# Side-chain swaps in a minibinder against a CarD-like protein

The target is the CarD-like/TRCF RNAP-interacting domain-containing protein from Intestinimonas.

Target sequence: MYQVGERIIYGGSGVCEVRAVGPLESVGGDRLYYTLVPLYGSGVIYAPVDGPVFHRPLLTPQELHGLLEQFSEIPAEPLVEHSLTALKDHYVSVLKSHDCQALVGLIKGAYEKSQRAIQHGKHPGALDQRYLKSAQDLLHGEIAAVLGIPLDEVPAYIRSIAEKGLK

Starting binder sequence: MGAVQRAIRRVKRASRRVQRKLIFAIAVGVSPDDPEFMRNDARLQRLFPILAALLAERRRMRRAAGLPPVDDEADD

Folding the sequences together gives this model.
Amino acid sequence: MYQVGERIIYGGSGVCEVRAVGPLESVGGDRLYYTLVPLYGSGVIYAPVDGPVFHRPLLTPQELHGLLEQFSEIPAEPLVEHSLTALKDHYVSVLKSHDCQALVGLIKGAYEKSQRAIQHGKHPGALDQRYLKSAQDLLHGEIAAVLGIPLDEVPAYIRSIAEKGLK
Amino acid sequence: MGAVQRAIRRVKRASRRVQRKLIFAIAVGVSPDDPEFMRNDARLQRLFPILAALLAERRRMRRAAGLPPVDDEADD
């Protein structure tokens, strides 16, 4: 059970802060809800405590540090889907997993795929560019929240730790 | 044929070095407008056509010699 003031990942809303825990009078019954406020957006989410939407606590600072020490070694995902529909479904699935290592692999893979298109005289895919940006936003949003720093400082922070592993 | 193969190895090594820098920068979240990013991107855009021409020449030379094709993406 999350506590008031705790920051969590909640589905597609990303990083949220728990504002309250309790029943909602407008809904009635005994079901408990989190009142969640997104960190990087507006609005309020009333999330059933026992609901099906994915959620987890933010990474611990130790887990984040481990991710960043291995950052340059995380392999690019090969992204081998045959159709745009399958590729989009795959991107959405990875984003919904909220697995930070998978997000790093996705960003690298989407970029590598775009570079291969350019190498062969083609344009980078709009889908690849869109989901690369979405993955960056999710990853950086969580890192910023864990560290308590502004979003625009995240790239310099990642570099300060991860650059030593760059070959 | 030896000169072409040496040039392929040299250009592949340079390309991989630049690609690793670009992939790292993108994963970190460096802006595409960053001057260093733009310089590395431009370098890769110059290297790609050179490599393509060298690989095409290797394919022609191997075909003329009756040799089987090699994988252009393989490490040299």
């Amino acid at each position: 059970m999350y506590q008031v003031g705790e920051r969590i990942i909640y589905g597609g809303s990303g990083v949220c802060e728990v504002r309250a825990v309790g029943p909602l009078e407008s809904v009635g019954g005994d079901r408990l809800y989190y009142t969640l406020v997104p960190l990087y957006g507006s609005g309020v989410i009333y999330a059933p405590v026992d609901g099906p939407v994915f959620h987890r606590p933010l990474l611990t600072p130790q887990e984040l540090h481990g991710l960043l020490e291995q950052f340059s070694e995380i392999p690019a995902e090969p992204l081998v889907e045959h159709s745009l529909t399958a590729l989009k479904d795959h991107y959405v699935s990875v984003l919904k997993s909220h697995d930070c290592q998978a997000l790093v692999g996705l960003i690298k893979g989407a970029y590598e795929k775009s570079q291969r298109a350019i190498q062969h005289g083609k344009h980078p895919g709009a889908l690849d560019q869109r989901y690369l940006k979405s993955a960056q936003d999710l990853l950086h949003g969580e890192i910023a929240a864990v560290l308590g720093i502004p979003l625009d400082e995240v790239p310099a922070y990642i570099r300060s730790i991860a650059e030593k592993g760059l070959k | 044929m030896g000169a072409v193969q040496r040039a392929i190895r040299r250009v592949k090594r340079a390309s991989r070095r630049v690609q690793r820098k670009l992939i790292f920068a993108i994963a970190v979240g460096v802006s595409p407008d960053d001057p260093e990013f733009m310089r590395n991107d431009a370098r890769l855009q110059r290297l790609f056509p050179i490599l393509a021409a060298l690989l095409a020449e290797r394919r022609r030379m191997r075909r003329a010699a009756g040799l089987p094709p090699v994988d252009d993406e393989a490490d040299d």

Every structure here is a computed model of binder and target, and every outcome is predicted from such models rather than measured.

## 1. Ile26Val/Glu73Asp

Ile26, on the binder's first helix, lies against target Tyr111 and Leu132 and hydrogen-bonds through its backbone to Gln136. Binder Glu73, in the tail, has no lasting partner. Shortening both gives a variant that outperforms the start in silico and becomes the baseline.

Val26 keeps the same contacts, while Asp73 gains a hydrogen bond to target His120. Either that bond or an easier fit at position 26 could be responsible.

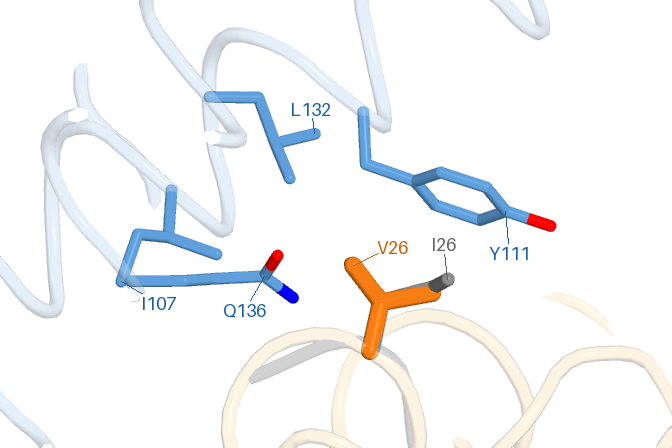
Ile26Val, with the old side chain in gray, the new one in orange, and target Ile107, Tyr111, Leu132 and Gln136 in blue. Only one of the repeated predictions is pictured each time, with dashes for its possible hydrogen bonds; the text counts only contacts that most of the models share.

## 2. Val30Asp

Val30 sits in the loop between the binder's helices and grazes target Pro155 and Arg159. Aspartate here is expected to make little difference, so the baseline stands. It forms a salt bridge with Arg159, but the cost of taking water away from the charges may cancel the gain.

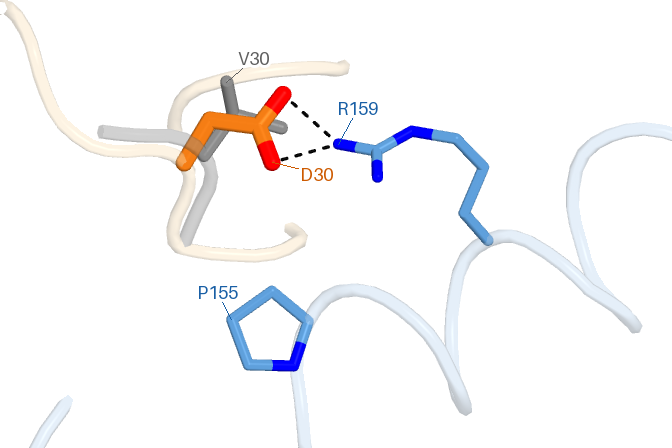
Val30Asp beside target Pro155 and Arg159.

## 3. Ala27Met

Ala27, on the binder's first helix, rests its methyl group against target Phe71 and Lys108. With methionine there, the variant underperforms badly in silico and is dropped. The model cannot place the binder reliably, which suggests that a long side chain has no room here.

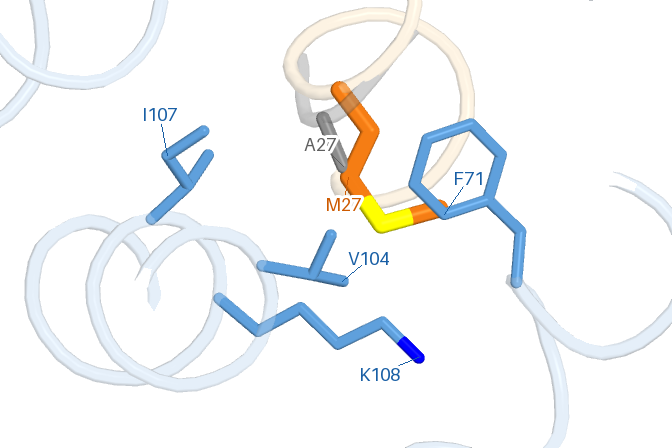
Ala27Met with target Phe71, Val104, Ile107 and Lys108.

## 4. Ile23Val

One turn earlier, binder Ile23 contacts target Lys108, Tyr111 and Glu112. Trimming it to valine leaves the prediction about level, and isoleucine stays. Valine reaches the same residues, so the extra carbon seems dispensable, although binder Phe24 loses its contact with target Phe71.

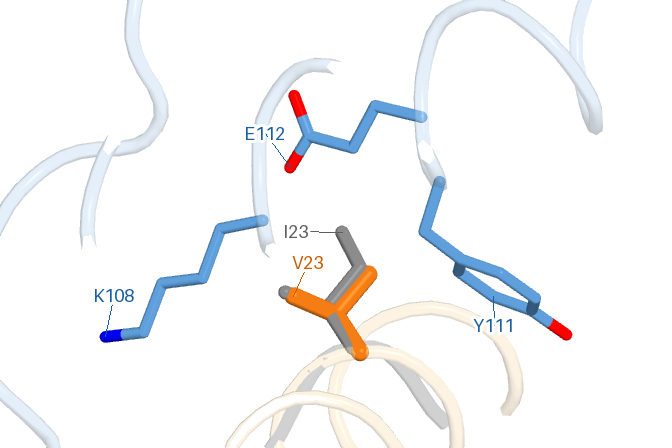
Ile23Val against target Lys108, Tyr111 and Glu112.

## 5. Phe37Val

Phe37, on the binder's second helix, only brushes target Tyr111. The swap to valine is expected to hurt and is not kept. Val37 has no persistent contact with the target. So faint a loss hardly explains the result, and the ring may also support the binder's own fold.

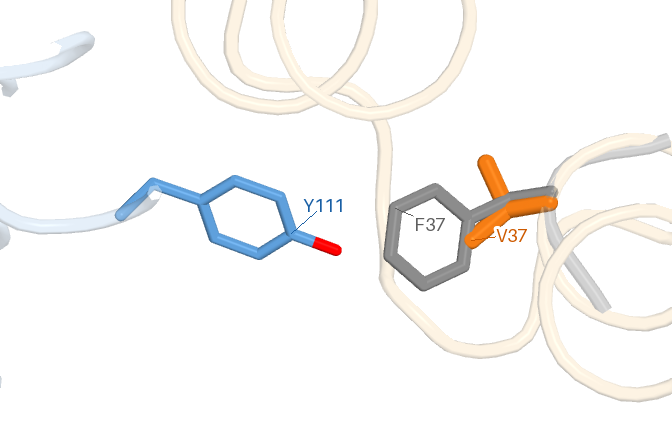
Phe37Val near target Tyr111.

## 6. Leu55Trp

Farther along the second helix, binder Leu55 does not consistently reach the target. The tryptophan variant roughly matches the baseline in silico and is set aside. Its ring meets target Gln119 and His120, and binder Leu51 now touches Gln119, but these contacts may be too exposed to add much.

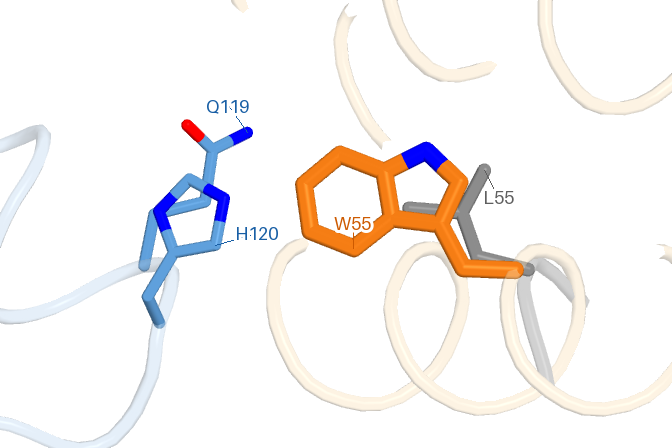
Leu55Trp with target Gln119 and His120.

## 7. Ile23Phe

This swap puts an aromatic ring where binder Ile23 meets target Lys108, Tyr111 and Glu112. It is expected to hurt severely, and the baseline is unchanged. No dependable bound arrangement emerges. Since valine is tolerated, the likely problem is the ring's bulk and rigidity.

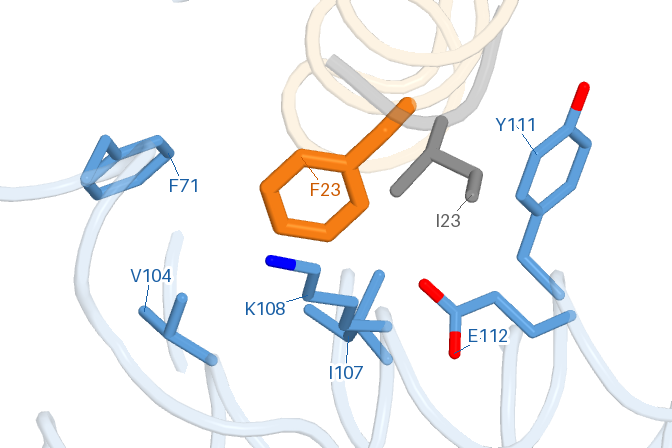
Ile23Phe among target Phe71, Val104, Ile107, Lys108, Tyr111 and Glu112.

## 8. Val30Ile

Binder Val30, in light contact with target Pro155 and Arg159, grows by one carbon. In silico the variant is about even with the baseline, which keeps valine. Ile30 leans on Arg159, and binder Glu36 forms a salt bridge with the same arginine, apparently to little net effect.

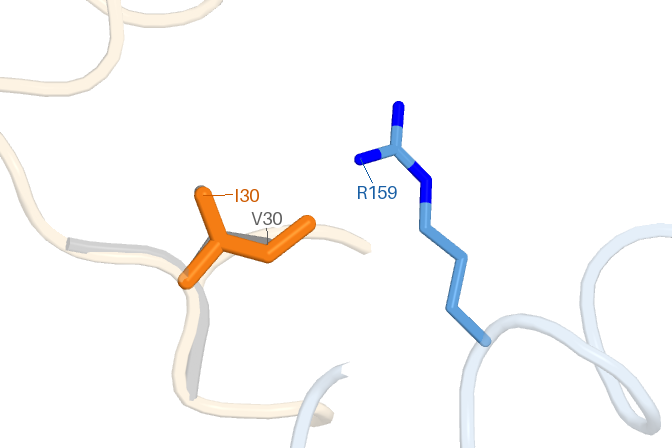
Val30Ile next to target Arg159.

## 9. Phe24Val

Phe24, on the binder's first helix, spreads across target Phe71, Ser72, Ala162, Glu163 and Leu166. The valine variant underperforms by a wide margin in silico and is discarded.

Of those partners, Val24 retains only Ser72. A small branched side chain probably cannot cover the surface that the ring spans, and a new salt bridge between binder Asp34 and target Arg159 does not make up for it.

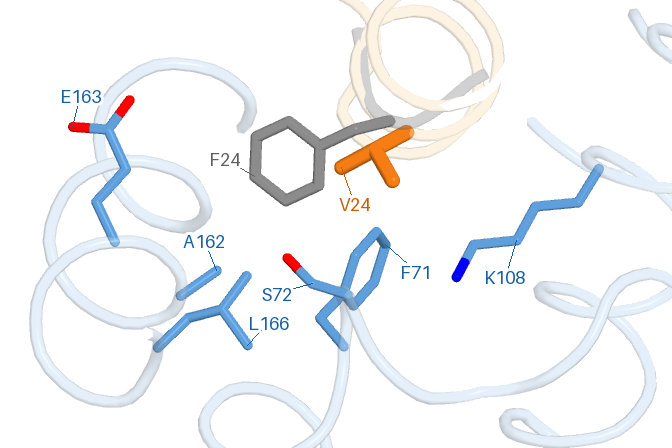
Phe24Val with target Phe71, Ser72, Lys108, Ala162, Glu163 and Leu166.

## 10. Val30Leu

Leucine replaces binder Val30 at its glancing contact with target Pro155 and Arg159. The swap is expected neither to help nor to hurt, and is not carried forward.

Leu30 rests on Arg159, which also forms salt bridges with binder Asp34 and Glu36. However, Glu36 comes close to the like charge of target Glu163, which may offset some of the attraction. Given the similar results with aspartate and isoleucine, position 30 looks permissive.

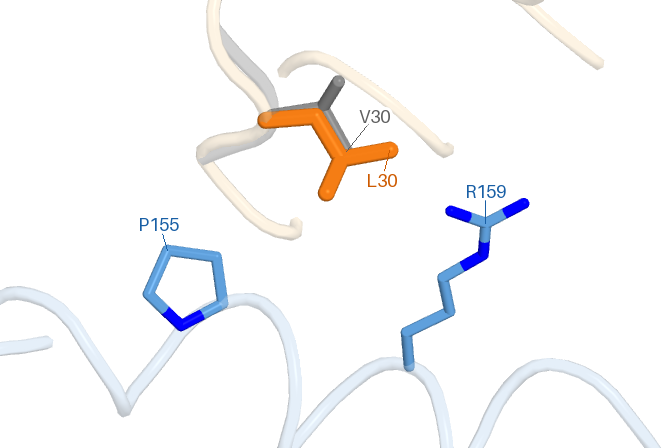
Val30Leu alongside target Pro155 and Arg159.

## 11. Phe24Met/Ala27Tyr

Both of these binder positions touch target Phe71. Phe24 also covers target Ser72, Ala162, Glu163 and Leu166, while Ala27 meets Lys108. Together the swaps are expected to hurt greatly, and neither is kept.

The binder's placement becomes uncertain. Crowding by tyrosine would agree with the Ala27Met result, but losing the ring at position 24 may also contribute.

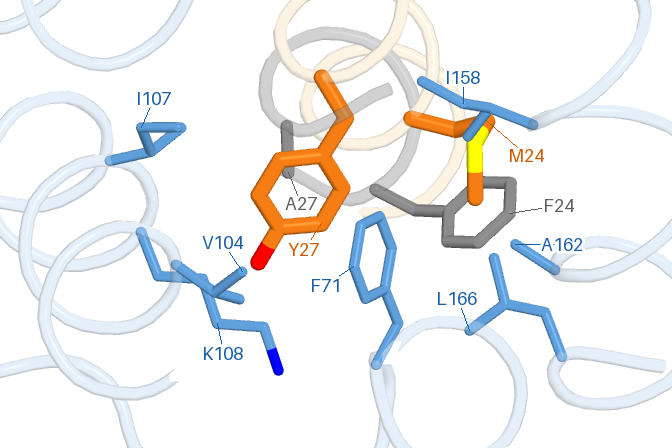
Phe24Met/Ala27Tyr amid target Phe71, Val104, Ile107, Lys108, Ile158, Ala162 and Leu166.

## 12. Asp34Pro

Asp34 lies in the binder's connecting loop, with no regular target partner in the baseline. The proline variant underperforms in silico, so aspartate remains.

Pro34 has no regular partner either, yet binder Ile23 loses contact with target Glu112, and binder Val28 with target Phe71. Proline restricts the backbone and may reshape the loop enough to shift the first helix.

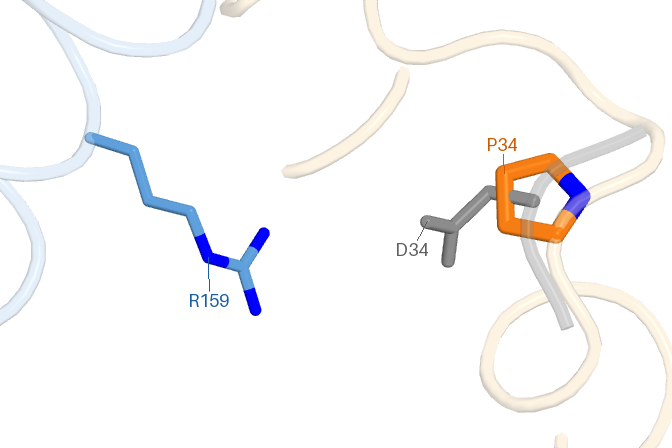
Asp34Pro shown with target Arg159.

## 13. Ala27Val

Binder Ala27 gains two methyl groups where it faces target Phe71 and Lys108. This is expected to hurt, though less than methionine, and alanine is retained.

Val27 adds a contact with target Ile107 and a backbone hydrogen bond to target His140. Meanwhile binder Val28 loses its own backbone bond to His140, and binder Phe24 leaves target Ser72. Even modest bulk here seems to displace the neighbors.

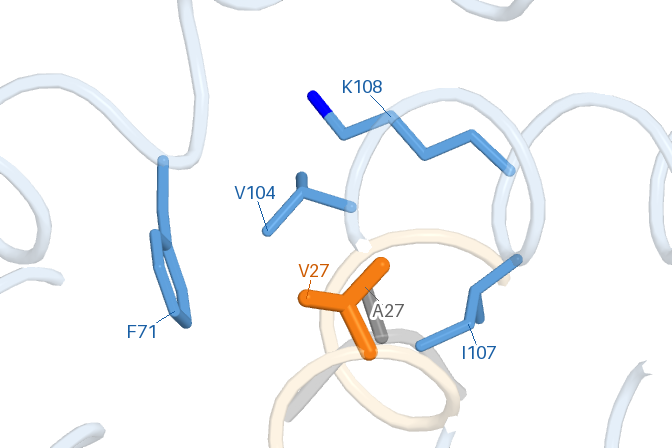
Ala27Val facing target Phe71, Val104, Ile107 and Lys108.

## 14. Leu22Lys

Leu22, on the binder's first helix, lies against target Tyr111. With lysine in its place, the design underperforms in silico and the baseline holds. Lys22 only skims target Tyr111 and Gln115, probably because its charged tip favors water and leaves the tyrosine less well covered.

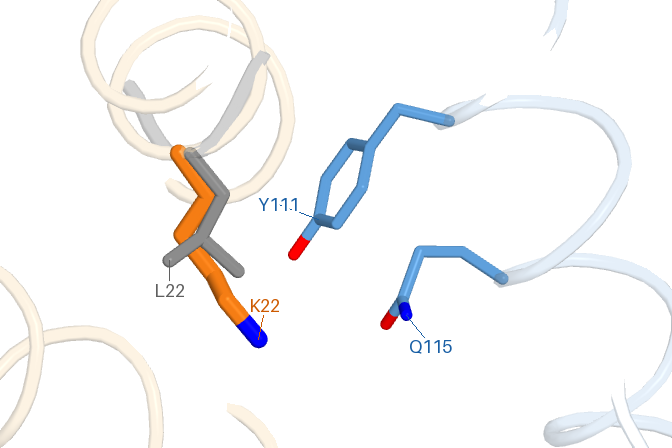
Leu22Lys near target Tyr111 and Gln115.

## 15. Val26Leu/Asp41Met

Binder Val26 contacts target Tyr111 and Leu132, with a backbone bond to Gln136. Asp41, on the binder's second helix, just reaches that tyrosine. The double swap underperforms sharply in silico and is rejected.

The model gives no trustworthy complex to inspect. Leucine branches farther from the backbone than valine or isoleucine and may fit poorly, but its effect cannot be separated from that of Met41.

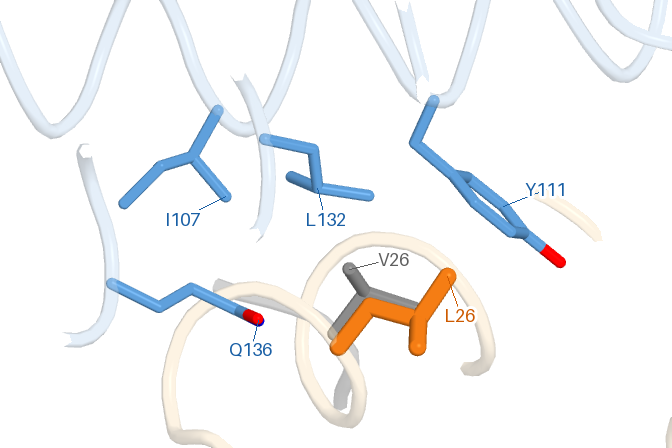
Val26Leu with target Ile107, Tyr111, Leu132 and Gln136.

## 16. Ala52Arg

Ala52, on the binder's second helix, makes no sustained contact with the target. Arginine here is expected to help, and this variant becomes the baseline.

Arg52 hydrogen-bonds to the backbone of target Ile118 and Gln119 and lies along Gln119, His120 and Gly121. Binder Leu51 also meets Gln119. A target helix ends here, and its free carbonyl oxygens should suit a long, positively charged donor. Those bonds may be what Trp55 lacked on nearly the same patch.

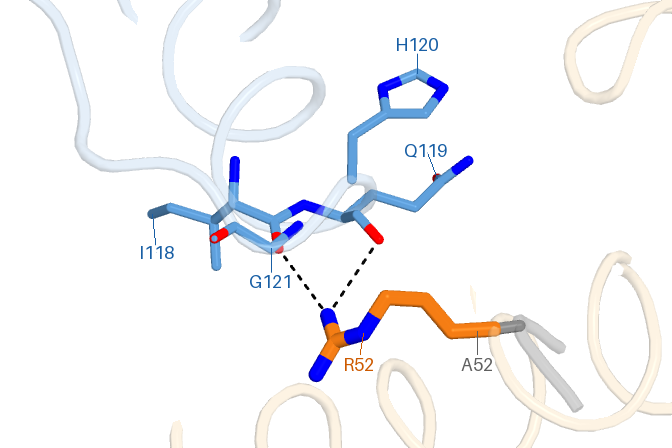
Ala52Arg beside target Ile118, Gln119, His120 and Gly121.

## 17. Gln19Leu

Gln19, on the binder's first helix, makes only marginal contact with target Gln115 and Gln119. The leucine variant outperforms the baseline in silico and replaces it.

Leu19 settles against target Tyr111 and Gln115, and the latter gains a hydrogen bond from binder Gln45 and a contact with binder Phe48. Elsewhere, binder Phe24 reaches target Arg159, while binder Val28 loses its backbone bond to target His140. A nonpolar side chain probably covers the tyrosine better and helps both helices close around Gln115.

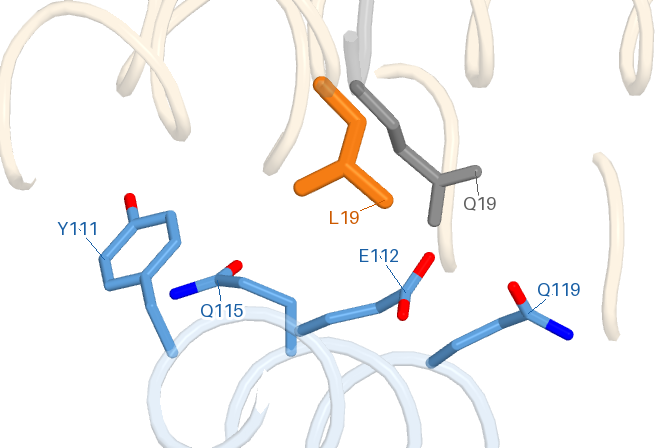
Gln19Leu with target Tyr111, Glu112, Gln115 and Gln119.

## 18. Phe48Met/Leu51Ile

On the binder's second helix, Phe48 spans target Gln115, Ile118 and Gln119, and Leu51 touches Gln119. Changing both is expected to hurt, so the baseline is kept.

Met48 holds Ile118 and Gln119 but loses Gln115, and Ile51 scarcely reaches Gln119. Binder Gln45 loses its bond to Gln115, binder Phe24 leaves target Arg159, and the backbone bond to target His140 moves from binder Ala27 to Val28. The second helix seems less well seated, though either swap could be the cause.

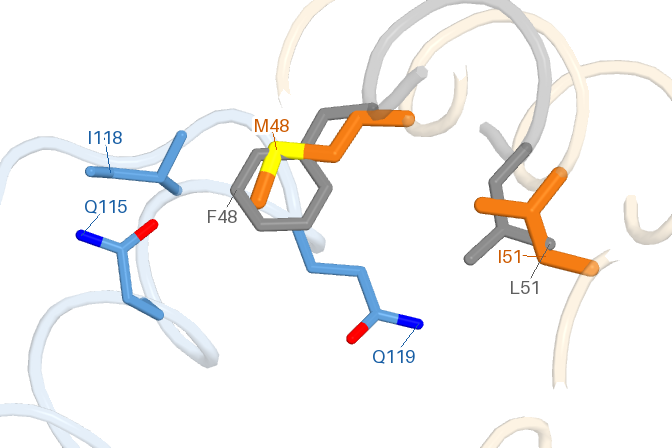
Phe48Met/Leu51Ile against target Gln115, Ile118 and Gln119.

## What the predictions favor

The best design is variant 17, which carries Gln19Leu/Ile26Val/Ala52Arg/Glu73Asp and far outperforms the start in silico, with a confidently modeled interface.

Final binder sequence: MGAVQRAIRRVKRASRRVLRKLIFAVAVGVSPDDPEFMRNDARLQRLFPILRALLAERRRMRRAAGLPPVDDDADD

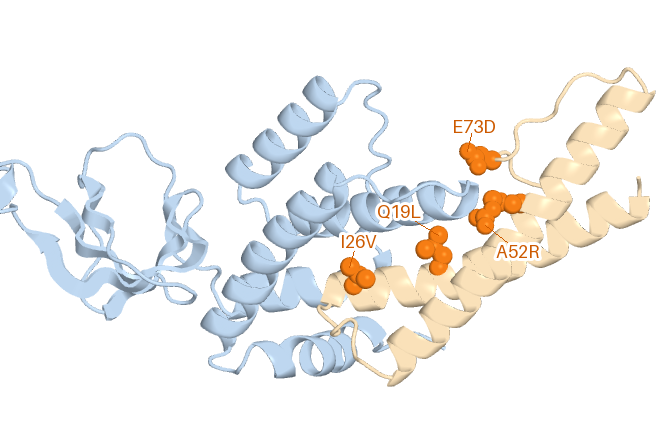
The final complex, with the target in pale blue, the binder in pale orange and the side chains that differ from the start as orange spheres.

The predictions favor a closely fitted nonpolar face on the binder's first helix. Leu19, Leu22, Ile23 and Val26 gather around target Tyr111, with valine about as good at position 23. Binder Ala27 and Val28 meet target Phe71, and the backbone of this stretch hydrogen-bonds to target Gln136 and His140. Among the residues tried, position 24 does best with the broad ring of phenylalanine and position 27 with the small methyl of alanine.

On the second helix, the models favor keeping Gln45, Phe48 and Leu51 against the target's Gln115 to Gln119 stretch, with Arg52 reaching the backbone at the end of that target helix. Binder Asp73 adds a bond to target His120, although its separate value is untested.

The swaps to avoid are those that add bulk at binder positions 23 or 27, shrink Phe24 or Phe37 to valine, or put lysine at 22 or proline at 34. Val26Leu/Asp41Met and Phe48Met/Leu51Ile are disfavored as pairs. Extra contacts from positions 30 and 55, including a salt bridge to target Arg159, bring no clear gain in predicted binding.